Engineer: The target is a YlxR domain-containing protein: MKKKKKVPERKCVITNEMKPKKDLIRIVRNKEGEVFVDETGKKNGRGAYLSKDKSVIEQARKTGILNKTLNAEISPTIYDELEALVEGD
The starting binder is a nanobody, numbered sequentially along its chain: DVQLVESGGGLVQPGGSLRLSCAASGRTFSKYAFGWFRQAPGKEREFVVAIRWNGSTYDAVSLEGRFTISRDNAKNTVYLQINSLRPEDTAVYYCASGFIFADGPLDREIYYSYWGQGTLVTVSS

Modelled complex:
Amino acid sequence: MKKKKKVPERKCVITNEMKPKKDLIRIVRNKEGEVFVDETGKKNGRGAYLSKDKSVIEQARKTGILNKTLNAEISPTIYDELEALVEGD
Amino acid sequence: DVQLVESGGGLVQPGGSLRLSCAASGRTFSKYAFGWFRQAPGKEREFVVAIRWNGSTYDAVSLEGRFTISRDNAKNTVYLQINSLRPEDTAVYYCASGFIFADGPLDREIYYSYWGQGTLVTVSS
Repeated sequence: MKKKKKVPERKCVITNEMKPKKDLIRIVRNKEGEVFVDETGKKNGRGAYLSKDKSVIEQARKTGILNKTLNAEISPTIYDELEALVEGD
Repeated sequence: DVQLVESGGGLVQPGGSLRLSCAASGRTFSKYAFGWFRQAPGKEREFVVAIRWNGSTYDAVSLEGRFTISRDNAKNTVYLQINSLRPEDTAVYYCASGFIFADGPLDREIYYSYWGQGTLVTVSS
């Protein structure tokens, strides 16, 4: 039995798979054009989602898909933050 | 899924000192930065001091170094030492955390993902 009613789903922009939001990391661009990793999903702005997977994050770094999706320059530190979130401590 | 709980607030006399604690629970990263903010009655919440994962700190210049932040990663706790207390330091003090890898100021609330409920410090005459 699927549990779609329990958790909203979003599409990972690298894999194109629909996943529960809890399994994705949101990257957001606010109205001022600033880009943040959005751990809680509560920051205002245009969002893009990536699977919590090191290979997906590396593919996003190489392809520049976030630059296109968010129409913004993505600082290298954004990718370092994403990798840290996936790896944990 | 980080929970932050501040403690140590209370009533103190001018010129006194106070140490606040911020206990972190849930998923804990040694790479989180932590910050202290405060909100006095009738005012906007303002930045006090922050500490990066590597222990370097960023202070609000206007507070004249009276506020010292430290962290104890083994206890998942951050401290705020407040010295030479003044009546204008009366406020609710909030602990915040986030992944903040970019160099530069740590003083904007948007940088932080998780927030505590606050602890009240009252400096009475």
Where do they meet?

Analyst: At a largely acidic site. The binder's CDR1 reaches target Glu39 and the tail around Asp89, while CDR3 covers strand residues Glu34 and Phe36, the Glu39 loop and the helix around Glu81. All structures and mutation effects here are computed, not measured. Each step modifies the best design so far, the template.

Engineer: What comes of tyrosine 32 to glycine in the binder's CDR1?

Analyst: It is predicted to impair binding severely. Tyr32 hydrogen-bonds to target Glu39, which glycine has no side chain to reach, and no reliable pose emerges.

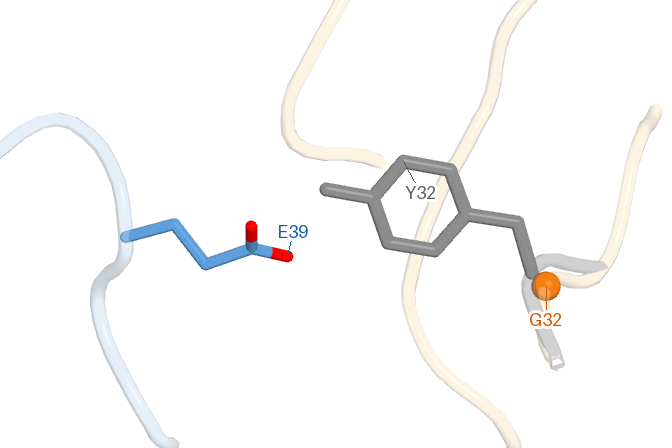
Tyrosine 32 to glycine near target Glu39, overlaid on the earlier pose, with the old side chain gray, the new residue orange and the target blue. Only one of the repeated predictions is pictured each time, with dashes for its possible hydrogen bonds; the text counts only contacts that most of the models share.

Engineer: And phenylalanine 29 to leucine with serine 113 to valine?

Analyst: Predicted binding suffers badly. Phe29 in CDR1 rests on target Gly88 and Asp89, and Ser113 in CDR3 hydrogen-bonds to Glu39. Valine lacks that hydroxyl, but with placement uncertain, either mutation could be responsible.

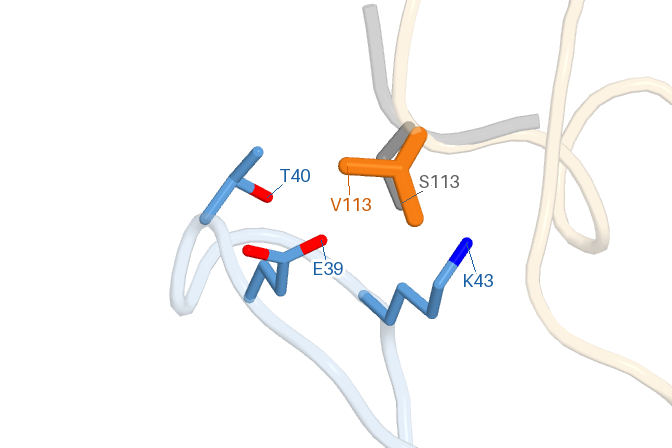
Serine 113 to valine, with target Glu39, Thr40 and Lys43.

Engineer: Phenylalanine 99 to isoleucine and tyrosine 112 to leucine, both in CDR3?

Analyst: Predicted binding is essentially unchanged, so the template stays. Ile99 keeps target Glu39 and Leu85, trades Ala84 for Val37 and Glu81, and adds a backbone hydrogen bond to Glu39. Position 112 grazes target Lys43 either way. Binder Ser113 loses its Glu39 bond, so gains and losses may cancel.

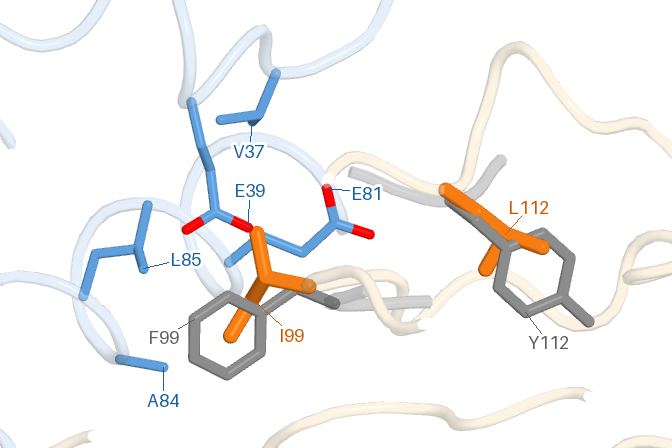
Phenylalanine 99 to isoleucine and tyrosine 112 to leucine, with target Val37, Glu39, Glu81, Ala84 and Leu85.

Engineer: What about serine 30 to tyrosine in CDR1?

Analyst: That is predicted to impair binding. Ser30 hydrogen-bonds to target Asp89 through backbone and side chain. Tyrosine makes no lasting contact, perhaps being too bulky for that arrangement.

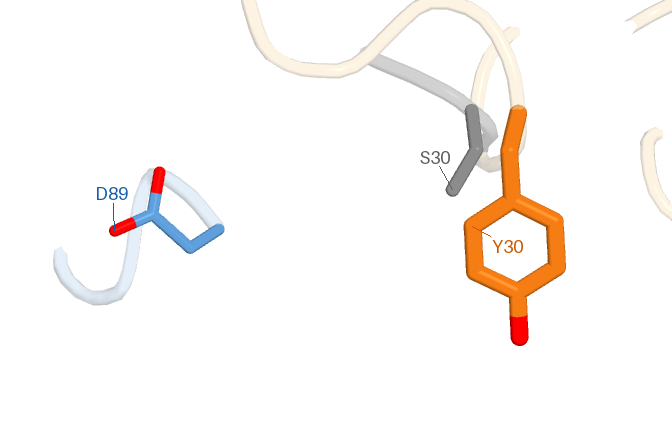
Serine 30 to tyrosine, with target Asp89.

Engineer: Tyrosine 32 to asparagine plus isoleucine 110 to aspartate?

Analyst: A large loss of binding is predicted, without a dependable pose. Asparagine may be too short to reach target Glu39. Ile110 in CDR3 lies against target Phe36, its backbone bonded to Lys43, and aspartate suits that aromatic surface poorly.

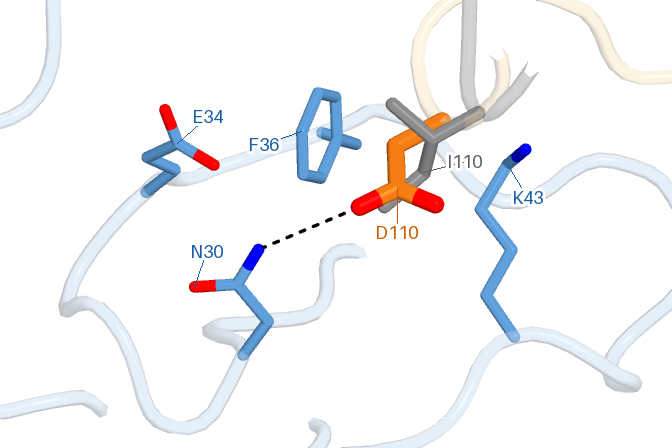
Isoleucine 110 to aspartate, with target Asn30, Glu34, Phe36 and Lys43.

Engineer: Threonine 28 to arginine in CDR1, with isoleucine 110 to glycine?

Analyst: The pair is predicted to impair binding sharply, leaving the pose unresolved. Thr28 only brushes target Asp89, whereas glycine removes the side chain covering Phe36. That is the likelier cause, though this step cannot separate them.

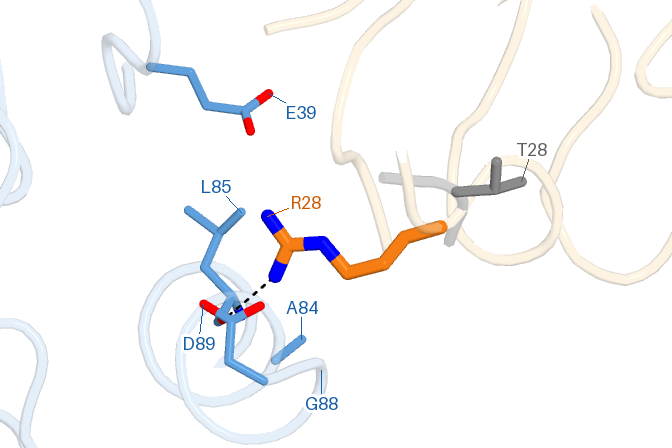
Threonine 28 to arginine, with target Glu39, Ala84, Leu85, Gly88 and Asp89.

Engineer: Then isoleucine 110 to aspartate alone?

Analyst: By itself it is predicted to impair binding severely. No trustworthy pose remains, but it plausibly replaces hydrophobic contact with target Phe36 by a negative charge near Glu34.

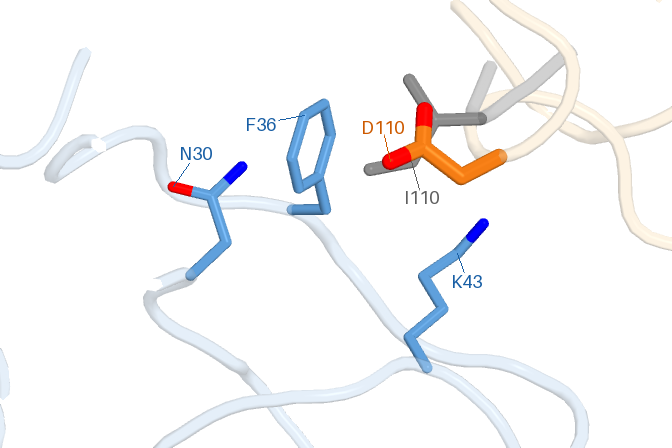
Isoleucine 110 to aspartate, with target Asn30, Phe36 and Lys43.

Engineer: Arginine 27 to serine and serine 30 to threonine, in CDR1?

Analyst: Expected binding falls steeply, and the docking becomes uncertain. Arg27 hydrogen-bonds to the backbone of target Leu85, probably beyond serine's reach. Threonine keeps a hydroxyl, but its methyl could disturb the Asp89 bonds.

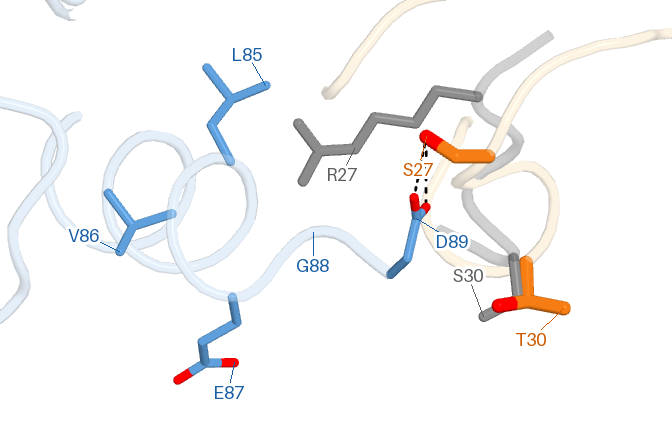
Arginine 27 to serine and serine 30 to threonine, with target Leu85 through Asp89.

Engineer: Threonine 28 to arginine, now with alanine 102 to serine in CDR3?

Analyst: This is predicted to improve binding, and both mutations enter the template. Arg28 settles against target Leu85, although binder Ser30 loses a hydrogen bond to Asp89. Position 102 still only skims target Thr77 and Glu81. Arginine's length and charge seem suited to the acidic tail, but its share is not isolated.

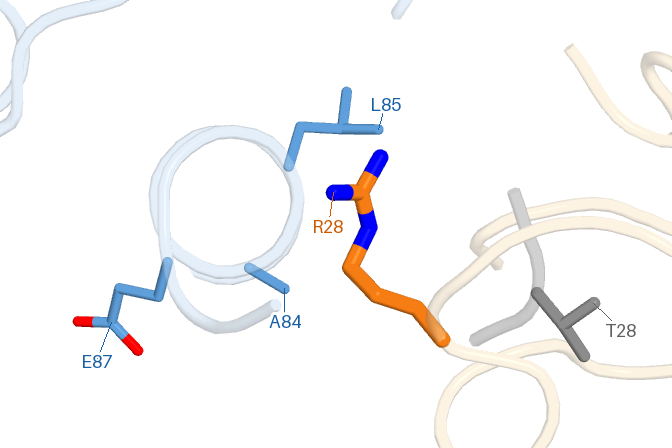
Threonine 28 to arginine, with target Ala84, Leu85 and Glu87.

Engineer: Arginine 28 to histidine with serine 113 to leucine?

Analyst: Together they are predicted to impair binding greatly, with no clear pose. Histidine may not reach target Leu85, and leucine, like valine earlier, has no hydroxyl for Glu39.

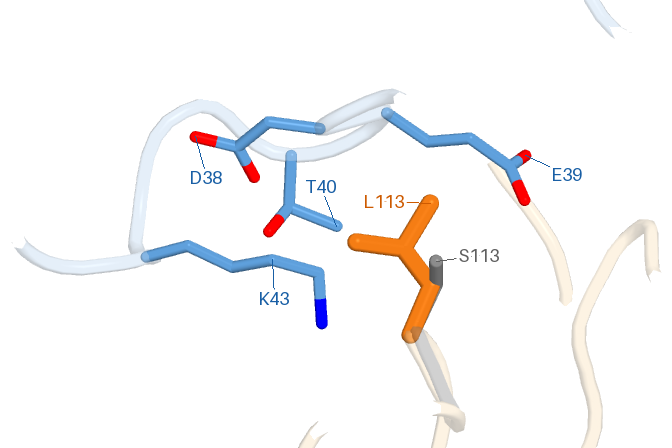
Serine 113 to leucine, overlaid on the earlier pose, with target Asp38, Glu39, Thr40 and Lys43.

Engineer: How does serine 102 to valine fare?

Analyst: Predicted binding is far weaker. Valine touches target Thr77 and Glu81 as lightly as serine does, while binder Tyr112 loses a backbone bond to Lys43. The contacts hardly explain so large a drop.

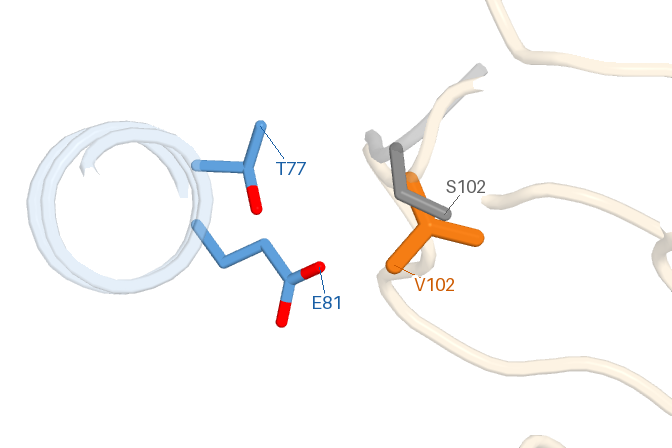
Serine 102 to valine, with target Thr77 and Glu81.

Engineer: Tyrosine 114 to leucine, in CDR3?

Analyst: It is predicted to impair binding heavily. Tyr114 lies against target Glu39 and Thr40, and the variant has no reliable placement. Leucine probably cannot replace the broad ring on that loop.

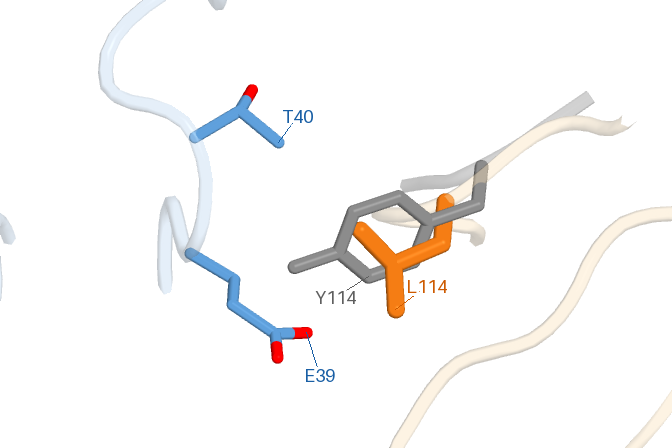
Tyrosine 114 to leucine, with target Glu39 and Thr40.

Engineer: Arginine 108 to glutamate and tyrosine 111 to phenylalanine, also in CDR3?

Analyst: The prediction is much poorer binding and an unsettled pose. Arg108 forms a salt bridge with target Glu34, which glutamate would repel. Phenylalanine keeps the ring Tyr111 sets against Phe36, so the charge reversal is the stronger suspect.

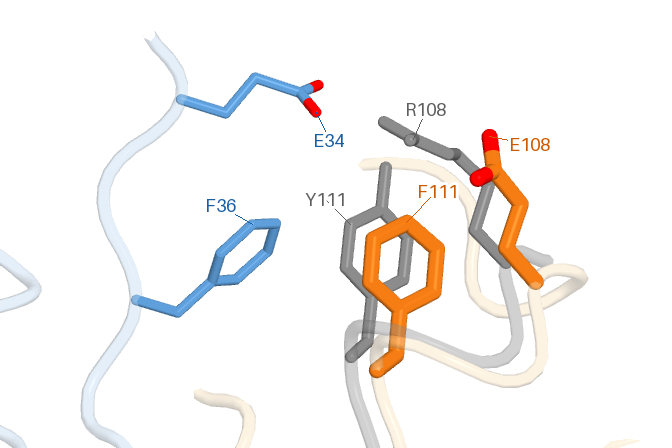
Arginine 108 to glutamate and tyrosine 111 to phenylalanine, with target Glu34 and Phe36.

Engineer: Tyrosine 32 to arginine with phenylalanine 101 to tyrosine?

Analyst: They are predicted to improve binding, and both join the template. Arg32 turns the hydrogen bond with target Glu39 into a salt bridge. Tyr101 in CDR3 keeps the backbone bond to Glu81 and the packing against Glu81 and Ala84. Binder Arg28 gains contacts with Val86 and Glu87, while Tyr112 loses its Lys43 bond. The charge pairing plausibly helps, but neither mutation is tested alone.

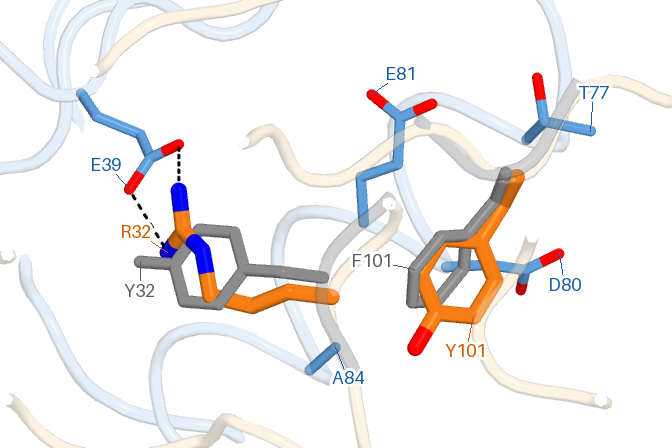
Tyrosine 32 to arginine and phenylalanine 101 to tyrosine, with target Glu39, Thr77, Asp80, Glu81 and Ala84.

Engineer: Arginine 32 to serine and tyrosine 101 to histidine?

Analyst: Binding is predicted to deteriorate drastically, with no convincing pose. Serine cannot form the salt bridge to target Glu39, and histidine offers the helix a smaller, more polar ring.

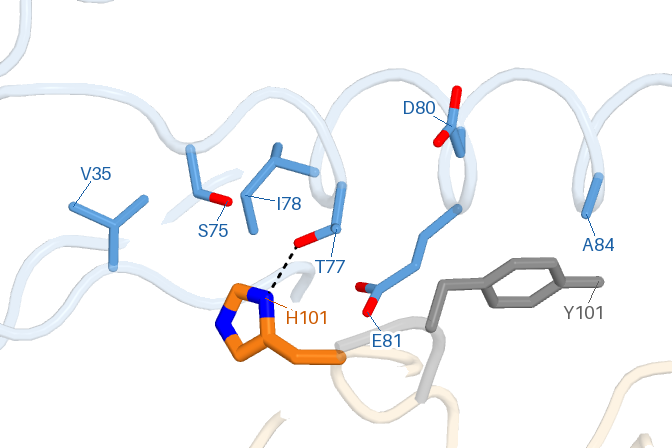
Tyrosine 101 to histidine, with target residues including Thr77, Asp80, Glu81 and Ala84.

Engineer: Arginine 32 to proline, with isoleucine 100 to alanine in CDR3?

Analyst: This step is predicted to impair binding severely, and the pose is doubtful. Proline removes the charge facing target Glu39 and may distort CDR1. Ile100 only grazes Glu81, though it could support its own loop.

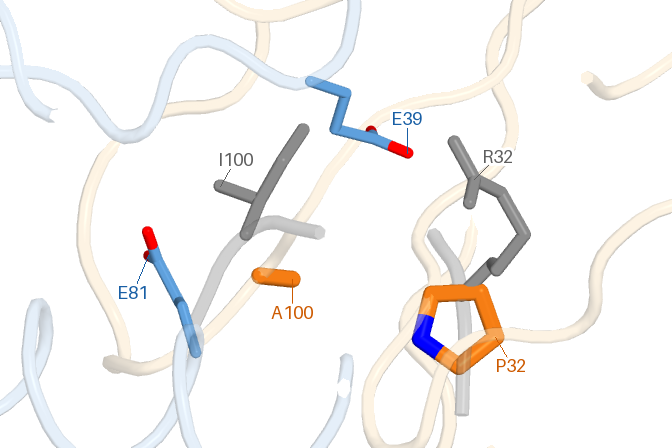
Arginine 32 to proline and isoleucine 100 to alanine, overlaid on the earlier pose, with target Glu39 and Glu81.

Engineer: Tyrosine 101 to phenylalanine plus isoleucine 110 to glutamate?

Analyst: Predicted binding drops a long way. Glu110 keeps target Phe36 and Lys43 and bonds to Asn30, but sits near the like charges of Glu32 and Glu34. Phe101 shifts from Ala84 toward Phe36 and Ile78. Binder Arg108 gains a salt bridge to Glu32, while Arg28 loses its bonds to the tail's backbone. Since earlier templates carry Phe101, repulsion at 110 seems the likelier cause.

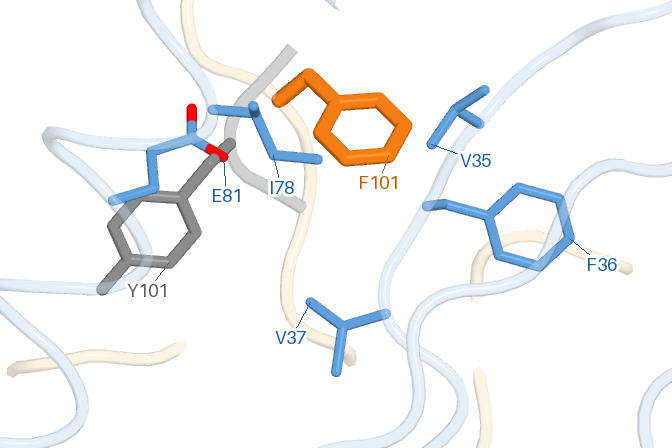
Tyrosine 101 to phenylalanine, with the old binder overlaid on the new pose, near target Phe36, Ile78 and Glu81.

Engineer: Phenylalanine 99 to isoleucine on its own?

Analyst: Here it is predicted to improve binding, and the template adopts it. Ile99 keeps target Glu81 and Leu85, gives up Ala84 and gains a backbone hydrogen bond to Glu39, though binder Arg28 loses some tail contacts. The smaller side chain may let the backbone approach. The earlier neutral result involves a different template and a second mutation.

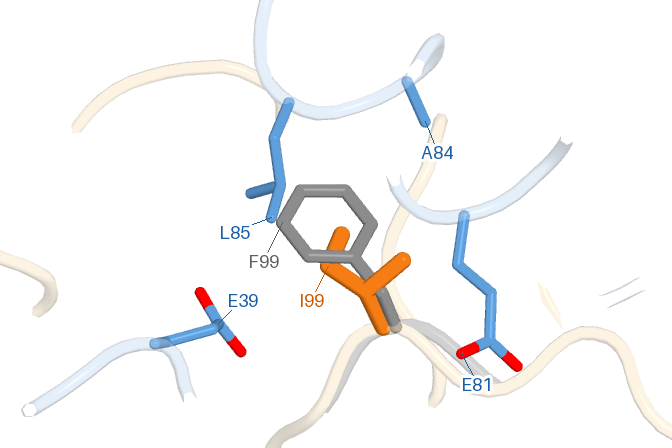
Phenylalanine 99 to isoleucine, with target Glu39, Glu81, Ala84 and Leu85.

Engineer: Glycine 104 to leucine with tyrosine 111 to phenylalanine, in CDR3?

Analyst: These are predicted to impair binding. Leu104 brushes target Val35 and Phe36, where glycine has no stable contact, and Phe111 adds Glu34 to its Phe36 packing. Binder Ser102 and Tyr112 gain backbone bonds, but Ile99 loses its bond to Glu39. Replacing glycine may reshape the loop.

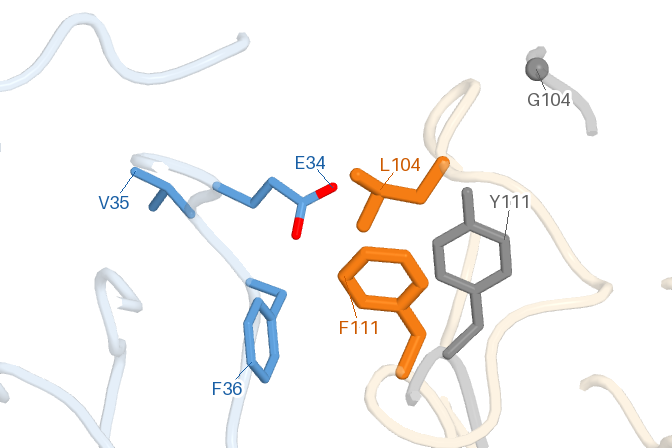
Glycine 104 to leucine and tyrosine 111 to phenylalanine, with target Glu34, Val35 and Phe36.

Engineer: Which design comes out best?

Analyst: The template carrying Arg28, Arg32, Ile99, Tyr101 and Ser102. It has a confidently modelled interface and is predicted to bind far better than the start.
Its sequence is: DVQLVESGGGLVQPGGSLRLSCAASGRRFSKRAFGWFRQAPGKEREFVVAIRWNGSTYDAVSLEGRFTISRDNAKNTVYLQINSLRPEDTAVYYCASGIIYSDGPLDREIYYSYWGQGTLVTVSS

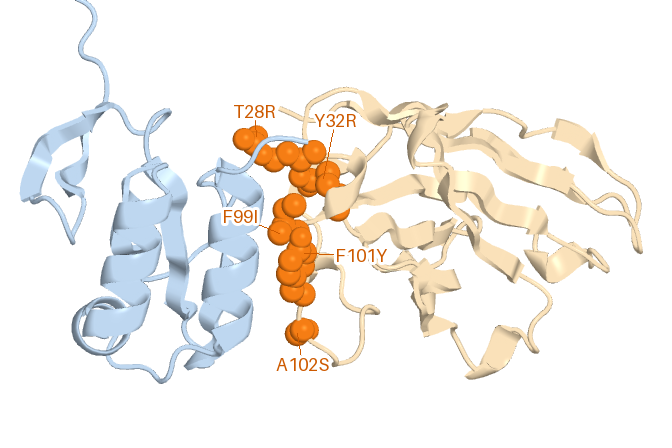
The whole final complex, target pale blue and binder pale orange, with side chains that differ from the start as orange spheres.

Engineer: So what does this target want?

Analyst: The predictions favor positive charges facing its acids: binder Arg32 at Glu39, Arg108 at Glu34 and Lys31 at Glu87, with Arg28 bonding to the backbone around Leu85. They favor hydrophobic Ile110 and aromatic Tyr111 on target Phe36, and Ile99 and aromatic Tyr101 along the helix. Target Glu39 appears central, also meeting the binder's Ile99 backbone, Ser113 hydroxyl and Tyr114 ring.

They disfavor an acid at binder position 110, glycine at 32, tyrosine at 30, valine at 102 and leucine at 114. On evidence from paired mutations only, they also discourage an acid at 108, other short side chains at 32 and hydrophobic ones at 113.